The target is a redoxin domain-containing protein from the leotiomyceta fungi, possibly a single domain of the full protein. The site is a patch of nonpolar strand and helix residues bordered by loops and charged side chains.

Target sequence: MAEELGVGKSLVIGVPAAFSPGCSNSHIPGFMNHSRIKDAGNVFVVTVNDAFVTKAWAENLDPDGSSGFRFIGDPACTFTKALDLDFDGTAIFGNERSKRYALLVEDGKVKQAFVEPDNTGIDVSAAEKVLG

Starting minibinder, 65 residues: SEEMVEEVMKQLNPEERKRFLKMIKKFEKVFEQLEEQNPGDEDLVIFMMIMFYAMVKSFLEEVNQ

Helix 2 of the binder lies against target T78 and F79, while helix 3 crosses target V12, F44, V46 and I72 and extends to K109. All structures and effects described here are computed, with each outcome resting on a predicted complex and none on an experiment. Each mutant is built on the running best, initially the starting design, and compared with it.

Under V30A, the predicted affinity of this binder hardly moves. Alanine in helix 2 still meets target T78 and F79, so valine's extra methyl groups seem dispensable. Binder F27 and M55 gain contact with target L83, while binder I50 loses target L5 and N42. The starting design is retained.

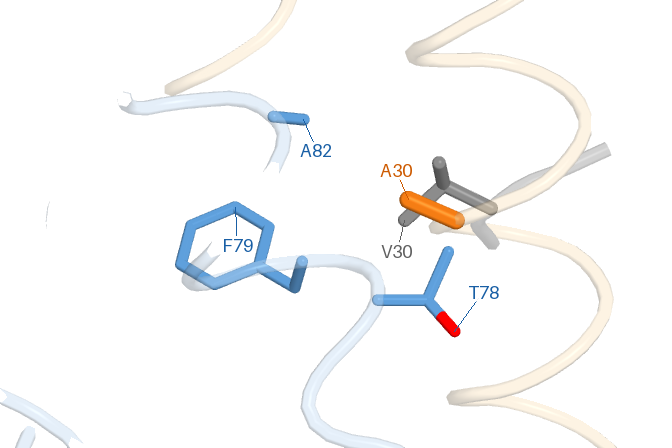
V30A beside target T78, F79 and A82, with the old side chain in gray, the new one in orange and target residues in blue. Only one of the repeated predictions is pictured each time, with dashes for its possible hydrogen bonds; the text follows the consensus of the predictions, so the two can differ.

The L44Y variant's predicted affinity sinks far below the running best. The original leucine in helix 3 rests against target I72, and with tyrosine the complex cannot be modelled reliably. A larger, rigid ring with a polar tip may fit this nonpolar contact poorly.

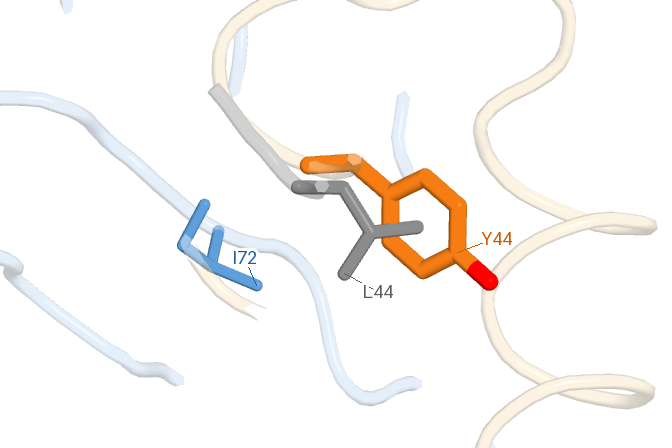
L44Y beside target I72.

N38Y/D43R/L44F/I50T is predicted to yield a much looser binder, with no dependable placement on the target. Originally, binder N38 hydrogen-bonds to the backbone of target G73, binder D43 forms a salt bridge with target R70, and binder L44 and I50 meet target I72 and F44, respectively. An arginine facing R70 could turn attraction into repulsion, but no single mutation can be blamed.

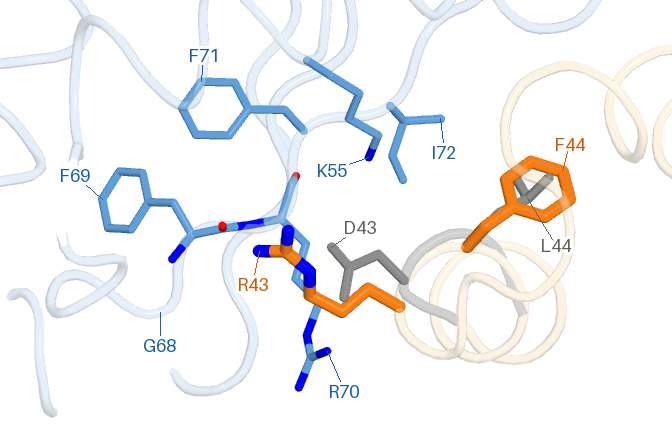
D43R and L44F, laid onto the earlier design's pose, near target K55, R70 and I72.

For predicted binding, L34E/Q37K/I50M/E61F is very harmful, and the binder's position becomes uncertain. Binder Q37 originally touches target P75, and binder I50 lies by target F44. L34E puts a carboxylate where a helix 2 leucine met target D74 and F79, and E61F removes the acid paired with target K109. Both are plausible costs, although neither is isolated.

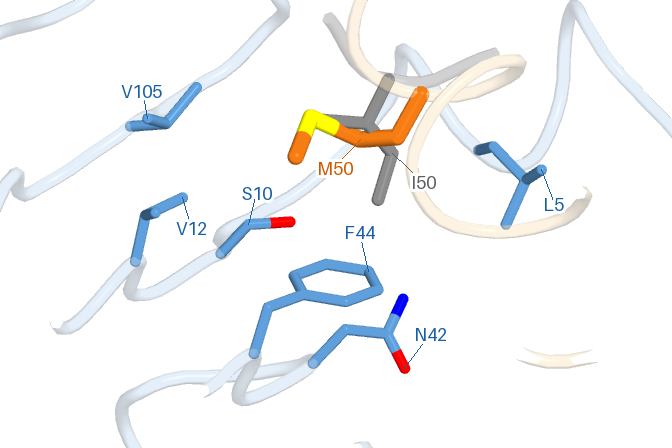
I50M among target L5, S10, V12, N42, F44 and V105.

D43E yields a binder expected to grip the target less firmly than the running best. Glutamate keeps both the contact and the salt bridge with target R70, so the contacts do not explain the decline. The shorter aspartate may hold its charge in a better position with less flexibility.

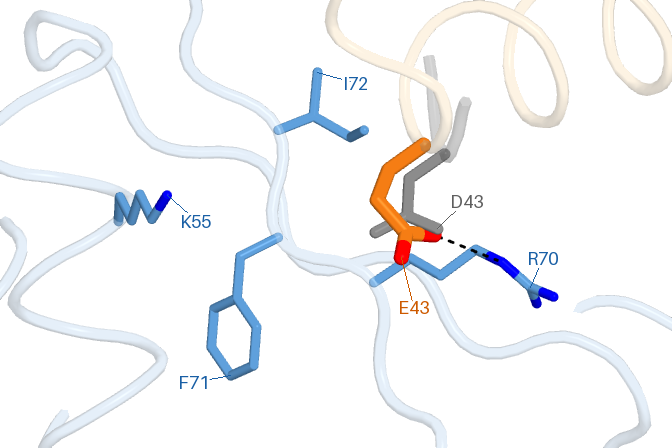
D43E near target K55, R70 and I72.

With Q37D, predicted binding goes up. The helix 2 aspartate keeps glutamine's contact with target P75, although its charge now lies close to target D74. Binder Q33 loses its hydrogen bond to target T78 but gains contact with A76, and binder N38 settles against target G73. The shorter side chain may let this segment seat better despite the like charges. Q37D is carried forward in the new running best.

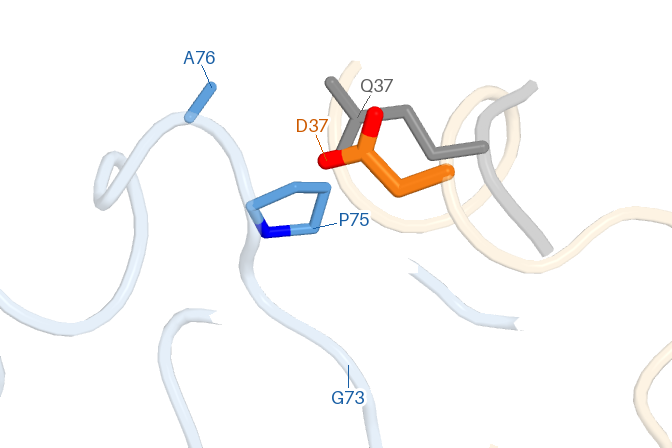
Q37D near target G73, P75 and A76.

Under N38H, the predicted affinity moves sharply downward. Asparagine, in the loop between binder helices 2 and 3, nestles against target G73 and hydrogen-bonds to its backbone. Histidine gives no trustworthy complex. Although it can also form hydrogen bonds, its ring probably cannot reproduce the small amide's geometry so close to the main chain.

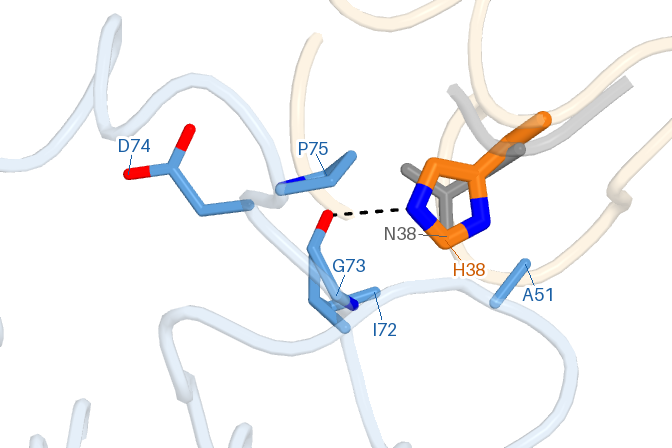
N38H beside target I72, G73, D74 and P75.

The F47R/I50L variant's modelled affinity falls below the running best. The phenylalanine in helix 3 spans target V12, F44, V46, I72 and F79, whereas arginine reaches only F44 and R70. Leucine at binder position 50 loses isoleucine's contacts with target S10, N42 and F44, and the binder shifts. A charged chain is probably a poor substitute for a ring in this nonpolar patch, though I50L may contribute.

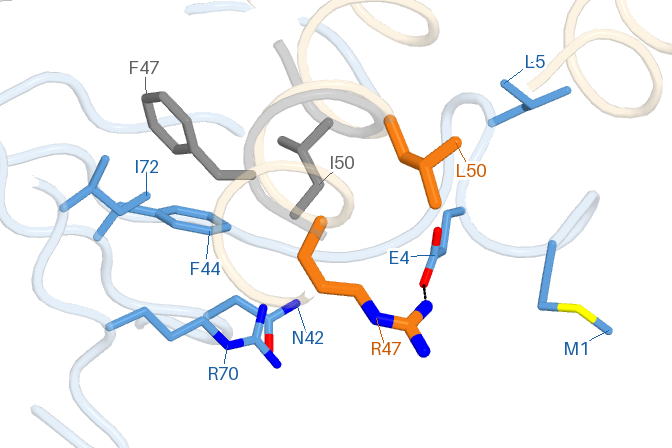
F47R and I50L near target L5, N42, F44, R70 and I72.

F27L/D43Y/A54K/E61Q, applied to this binder, gives far weaker predicted binding and leaves the docking unresolved. D43Y and E61Q remove the acids paired with target R70 and K109. A54K adds a long, charged chain where alanine grazed target V105 and G108, while F27L alters a marginal contact with target A82. Lost charge pairing and crowding are both possible causes.

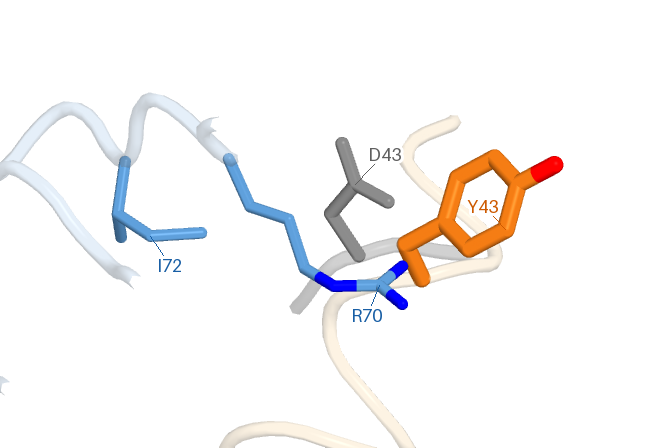
D43Y, laid onto the earlier design's pose, beside target R70 and I72.

In the prediction, D37Y/D43E/F47M/Y53V is harmful to binding. Methionine at binder position 47 keeps most of phenylalanine's partners but loses target V12. Valine at 53 retains target G108 but not A2 or G6, and tyrosine at 37 touches target P75 and A76. The salt bridge to target R70 persists, but D43E was unfavorable alone and may account for part of this decline.

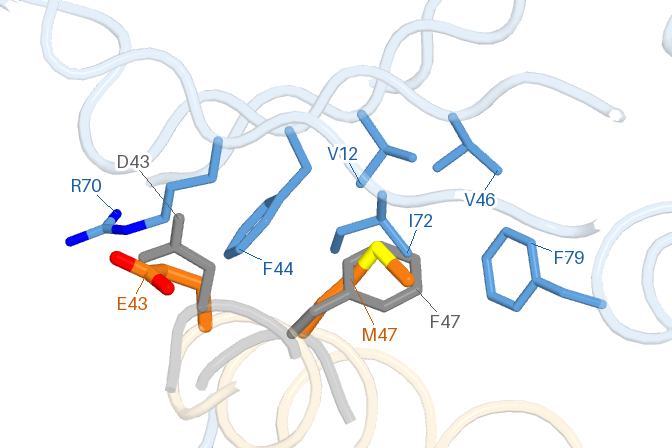
F47M and D43E with target V12, F44, V46, R70, I72 and F79.

D37Y/I50K/Y53V/K57V yields a binder predicted to hold the target about as firmly as the running best. Tyrosine at binder position 37 keeps target P75, and lysine at 50 still meets target F44, perhaps through its aliphatic stem. Valine at 53 only brushes the target, while valine at 57 gives up a hydrogen bond to the backbone of target D107 and touches G108 and K109. These positions seem fairly tolerant, which points toward D43E or F47M as the cost in the preceding mutant. The running best is unchanged.

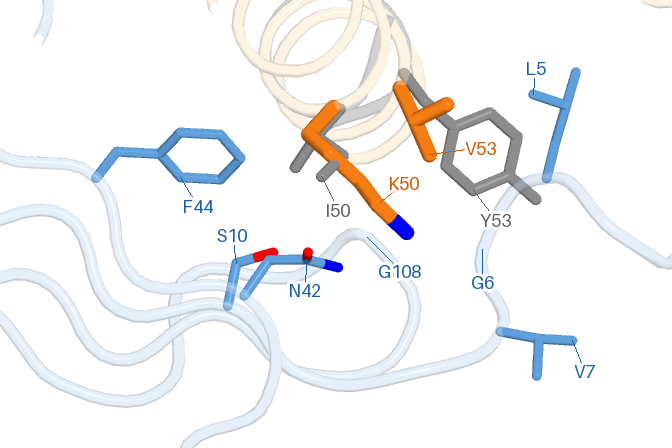
I50K and Y53V near target L5, G6, S10, F44 and G108.

What happens to predicted binding with F47Y/M51R is that it drops steeply, and no credible complex emerges. F47Y adds a hydroxyl to the ring lying among target V12, F44, V46, I72 and F79. M51R puts a charge where a helix 3 methionine met target F79. Either could be costly, since polar groups shed water here with few partners to compensate.

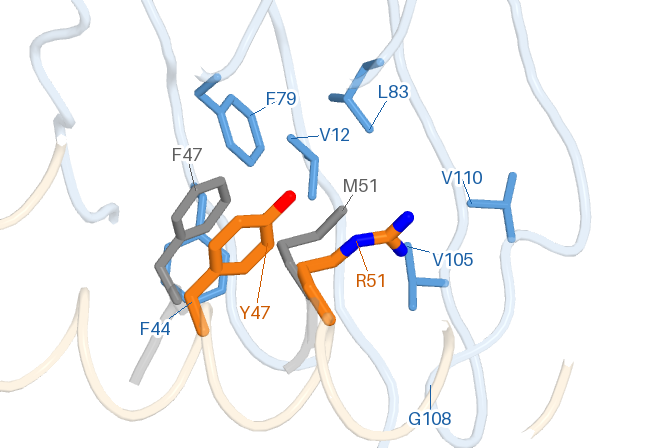
F47Y and M51R near target V12, F44, F79, L83 and V105.

Under K57R, the computed affinity stays about where it is. Like lysine, arginine in helix 3 hydrogen-bonds to the backbone of target D107 and touches G108, and it also reaches K109. The two long, basic side chains appear interchangeable here, and the mutation is not kept.

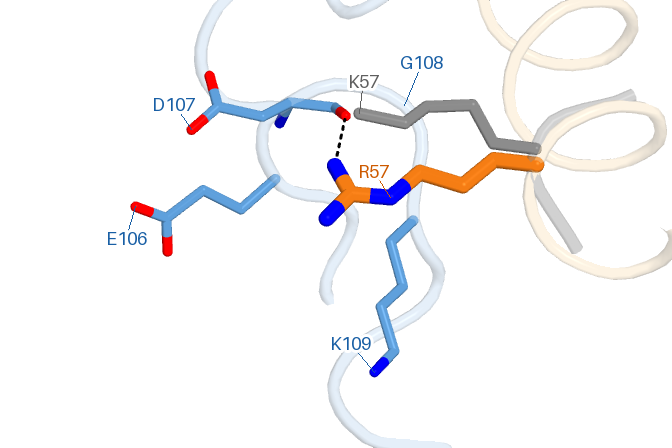
K57R beside target E106, D107, G108 and K109.

The V30A/E61D variant's predicted affinity rises above the running best. Alanine keeps target T78 and F79, and aspartate preserves the salt bridge to target K109 with less side-chain contact. Binder K26 gains a hydrogen bond to the backbone of target A82, binder F27 engages target A82 and L83, and binder D37 no longer crowds target D74. Helix 2 may be seated better. V30A alone was neutral in the starting design, so the gain could reflect E61D or the combination, including Q37D. Both mutations join the running best.

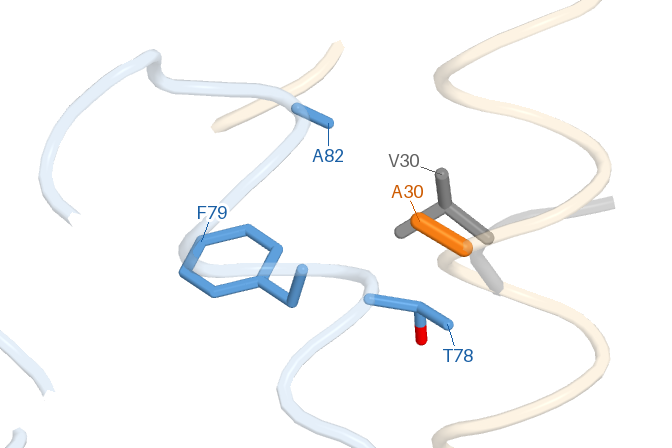
V30A with target T78, F79 and A82.

S58T is predicted to give a binder roughly equivalent to the running best. Serine at this helix 3 position has no persistent target partner, and threonine merely skims target V110. The added methyl group seems too peripheral to matter, and serine is retained.

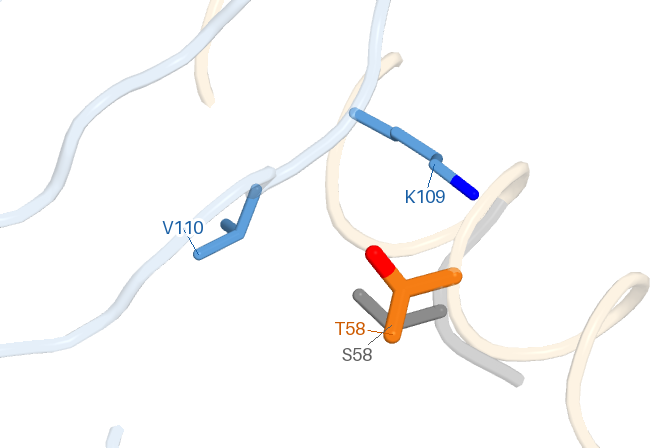
S58T near target K109 and V110.

For modelled binding, K26R/F31Y/I46L/M55R is strongly detrimental. Arginine at binder position 26 moves its hydrogen bond from the backbone of target A82 to that of K81 and adds a salt bridge to target D84. Leucine at 46 meets target F44, where isoleucine had skirted R70. Tyrosine at 31 still touches target F79 but brings a hydroxyl, and arginine at 55 loses methionine's contact with target L83. Added polarity beside these nonpolar residues may outweigh the new salt bridge, though the effects are not separated.

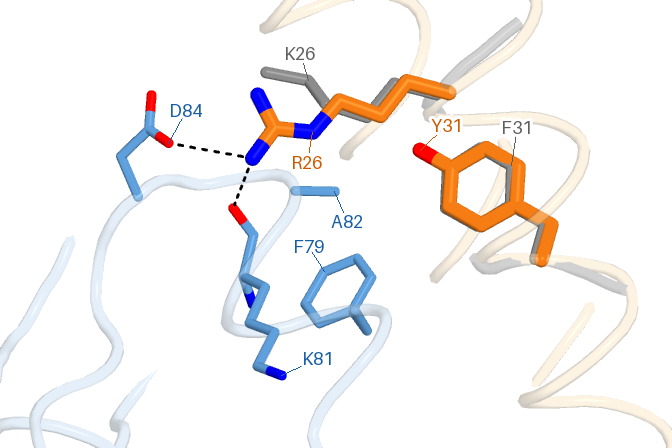
K26R and F31Y near target F79, K81, A82 and D84.

K26R/F27L/I46E/K57N yields a binder expected to grip the target more firmly than the running best. Binder R26 again bonds to the target K81 backbone and pairs with D84, so K26R is unlikely to explain the preceding loss by itself. Glutamate at binder position 46 turns a faint contact with target R70 into a salt bridge and hydrogen-bonds to target N42. Asparagine at 57 bonds to the backbone of target G108, where lysine had become loosely engaged. Leucine at 27 loses target L83 and only grazes A82. The new polar contacts plausibly share the credit, and all four mutations are carried forward.

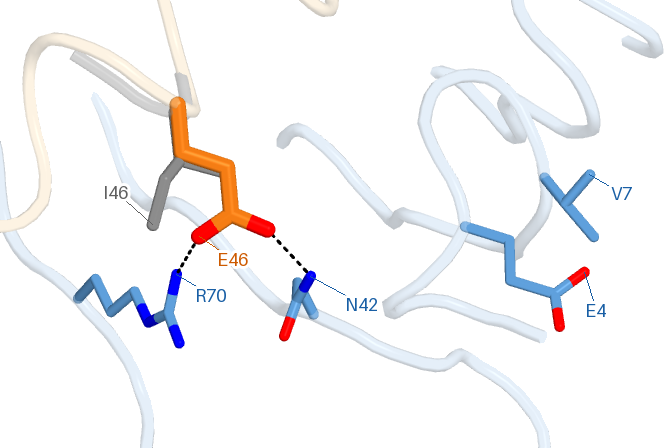
I46E near target E4, V7, N42 and R70.

With R26Y/E46L, predicted binding goes down. Tyrosine lies against target K81 and A82 but loses the backbone hydrogen bond and the salt bridge to D84. Leucine touches target F44 in place of glutamate's bonds to N42 and R70. Nonpolar contact appears not to replace charge pairing at these edges, although the two positions are changed together.

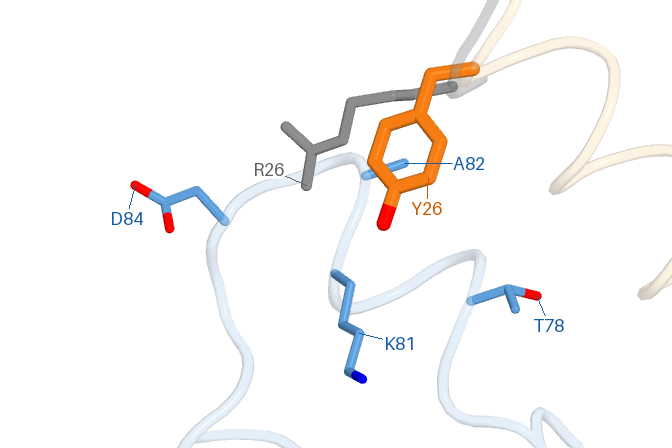
R26Y beside target T78, K81, A82 and D84.

Under A30N/I50V/S58A/D61S, the predicted affinity moves far downward. Asparagine at binder position 30 loses target F79 and only brushes T78 and A82, and binder R26 loses its bonds to target K81 and D84, suggesting that helix 2 is displaced. Serine at 61 forfeits the salt bridge to target K109. Valine at 50 exchanges target F44 for V105, and alanine at 58 loses a faint contact with target V110. Weakening at both ends of these helices' contact area may explain the result.

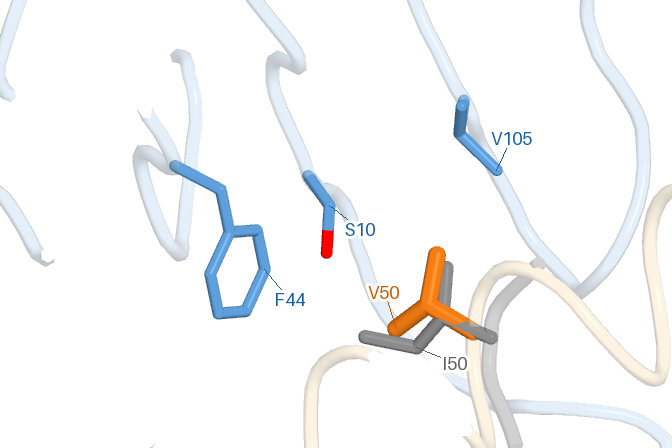
I50V with target S10, F44 and V105.

The best design overall carries K26R/F27L/V30A/Q37D/I46E/K57N/E61D. Its interface is modelled with confidence, and it is predicted to bind far better than the starting design.

Final sequence: SEEMVEEVMKQLNPEERKRFLKMIKRLEKAFEQLEEDNPGDEDLVEFMMIMFYAMVNSFLDEVNQ

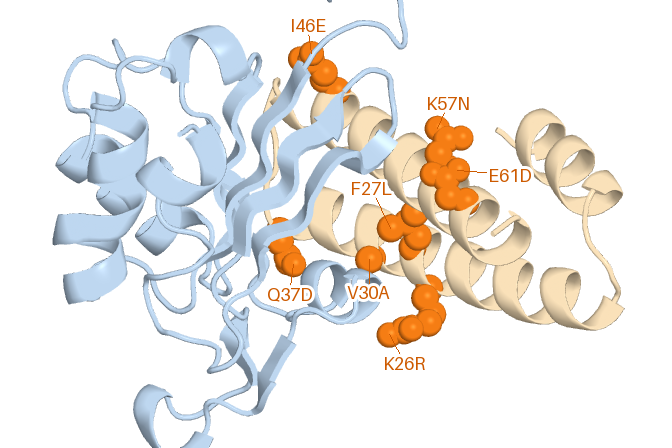
The final complex, with the target in pale blue, the binder in pale orange and the side chains that differ from the start as orange spheres.

The predictions favor a nonpolar center on the binder. Phenylalanine at position 47 covers target V12, F44, V46, I72 and F79, with leucine at 44 against target I72 and binder F31, L34, M51 and M55 over target F79 and L83. A small nonpolar residue, alanine or valine, suits position 30, and asparagine at 38 supplies a close-fitting bond to the target G73 backbone.

Around this center, the predictions favor complementary polar groups: aspartate at binder position 43 and glutamate at 46 for target R70, arginine at 26 for target D84, an acid at 61 for target K109, and asparagine at 57 for the target G108 backbone. Aspartate improves on glutamine at 37, while positions 50, 53, 57 and 58 accept some variation. Single mutations argue against rings in place of binder N38 or L44 and against lengthening D43. Combined mutations, whose causes are less certain, argue against adding charges or hydroxyls to the nonpolar center and against removing the surrounding salt bridges.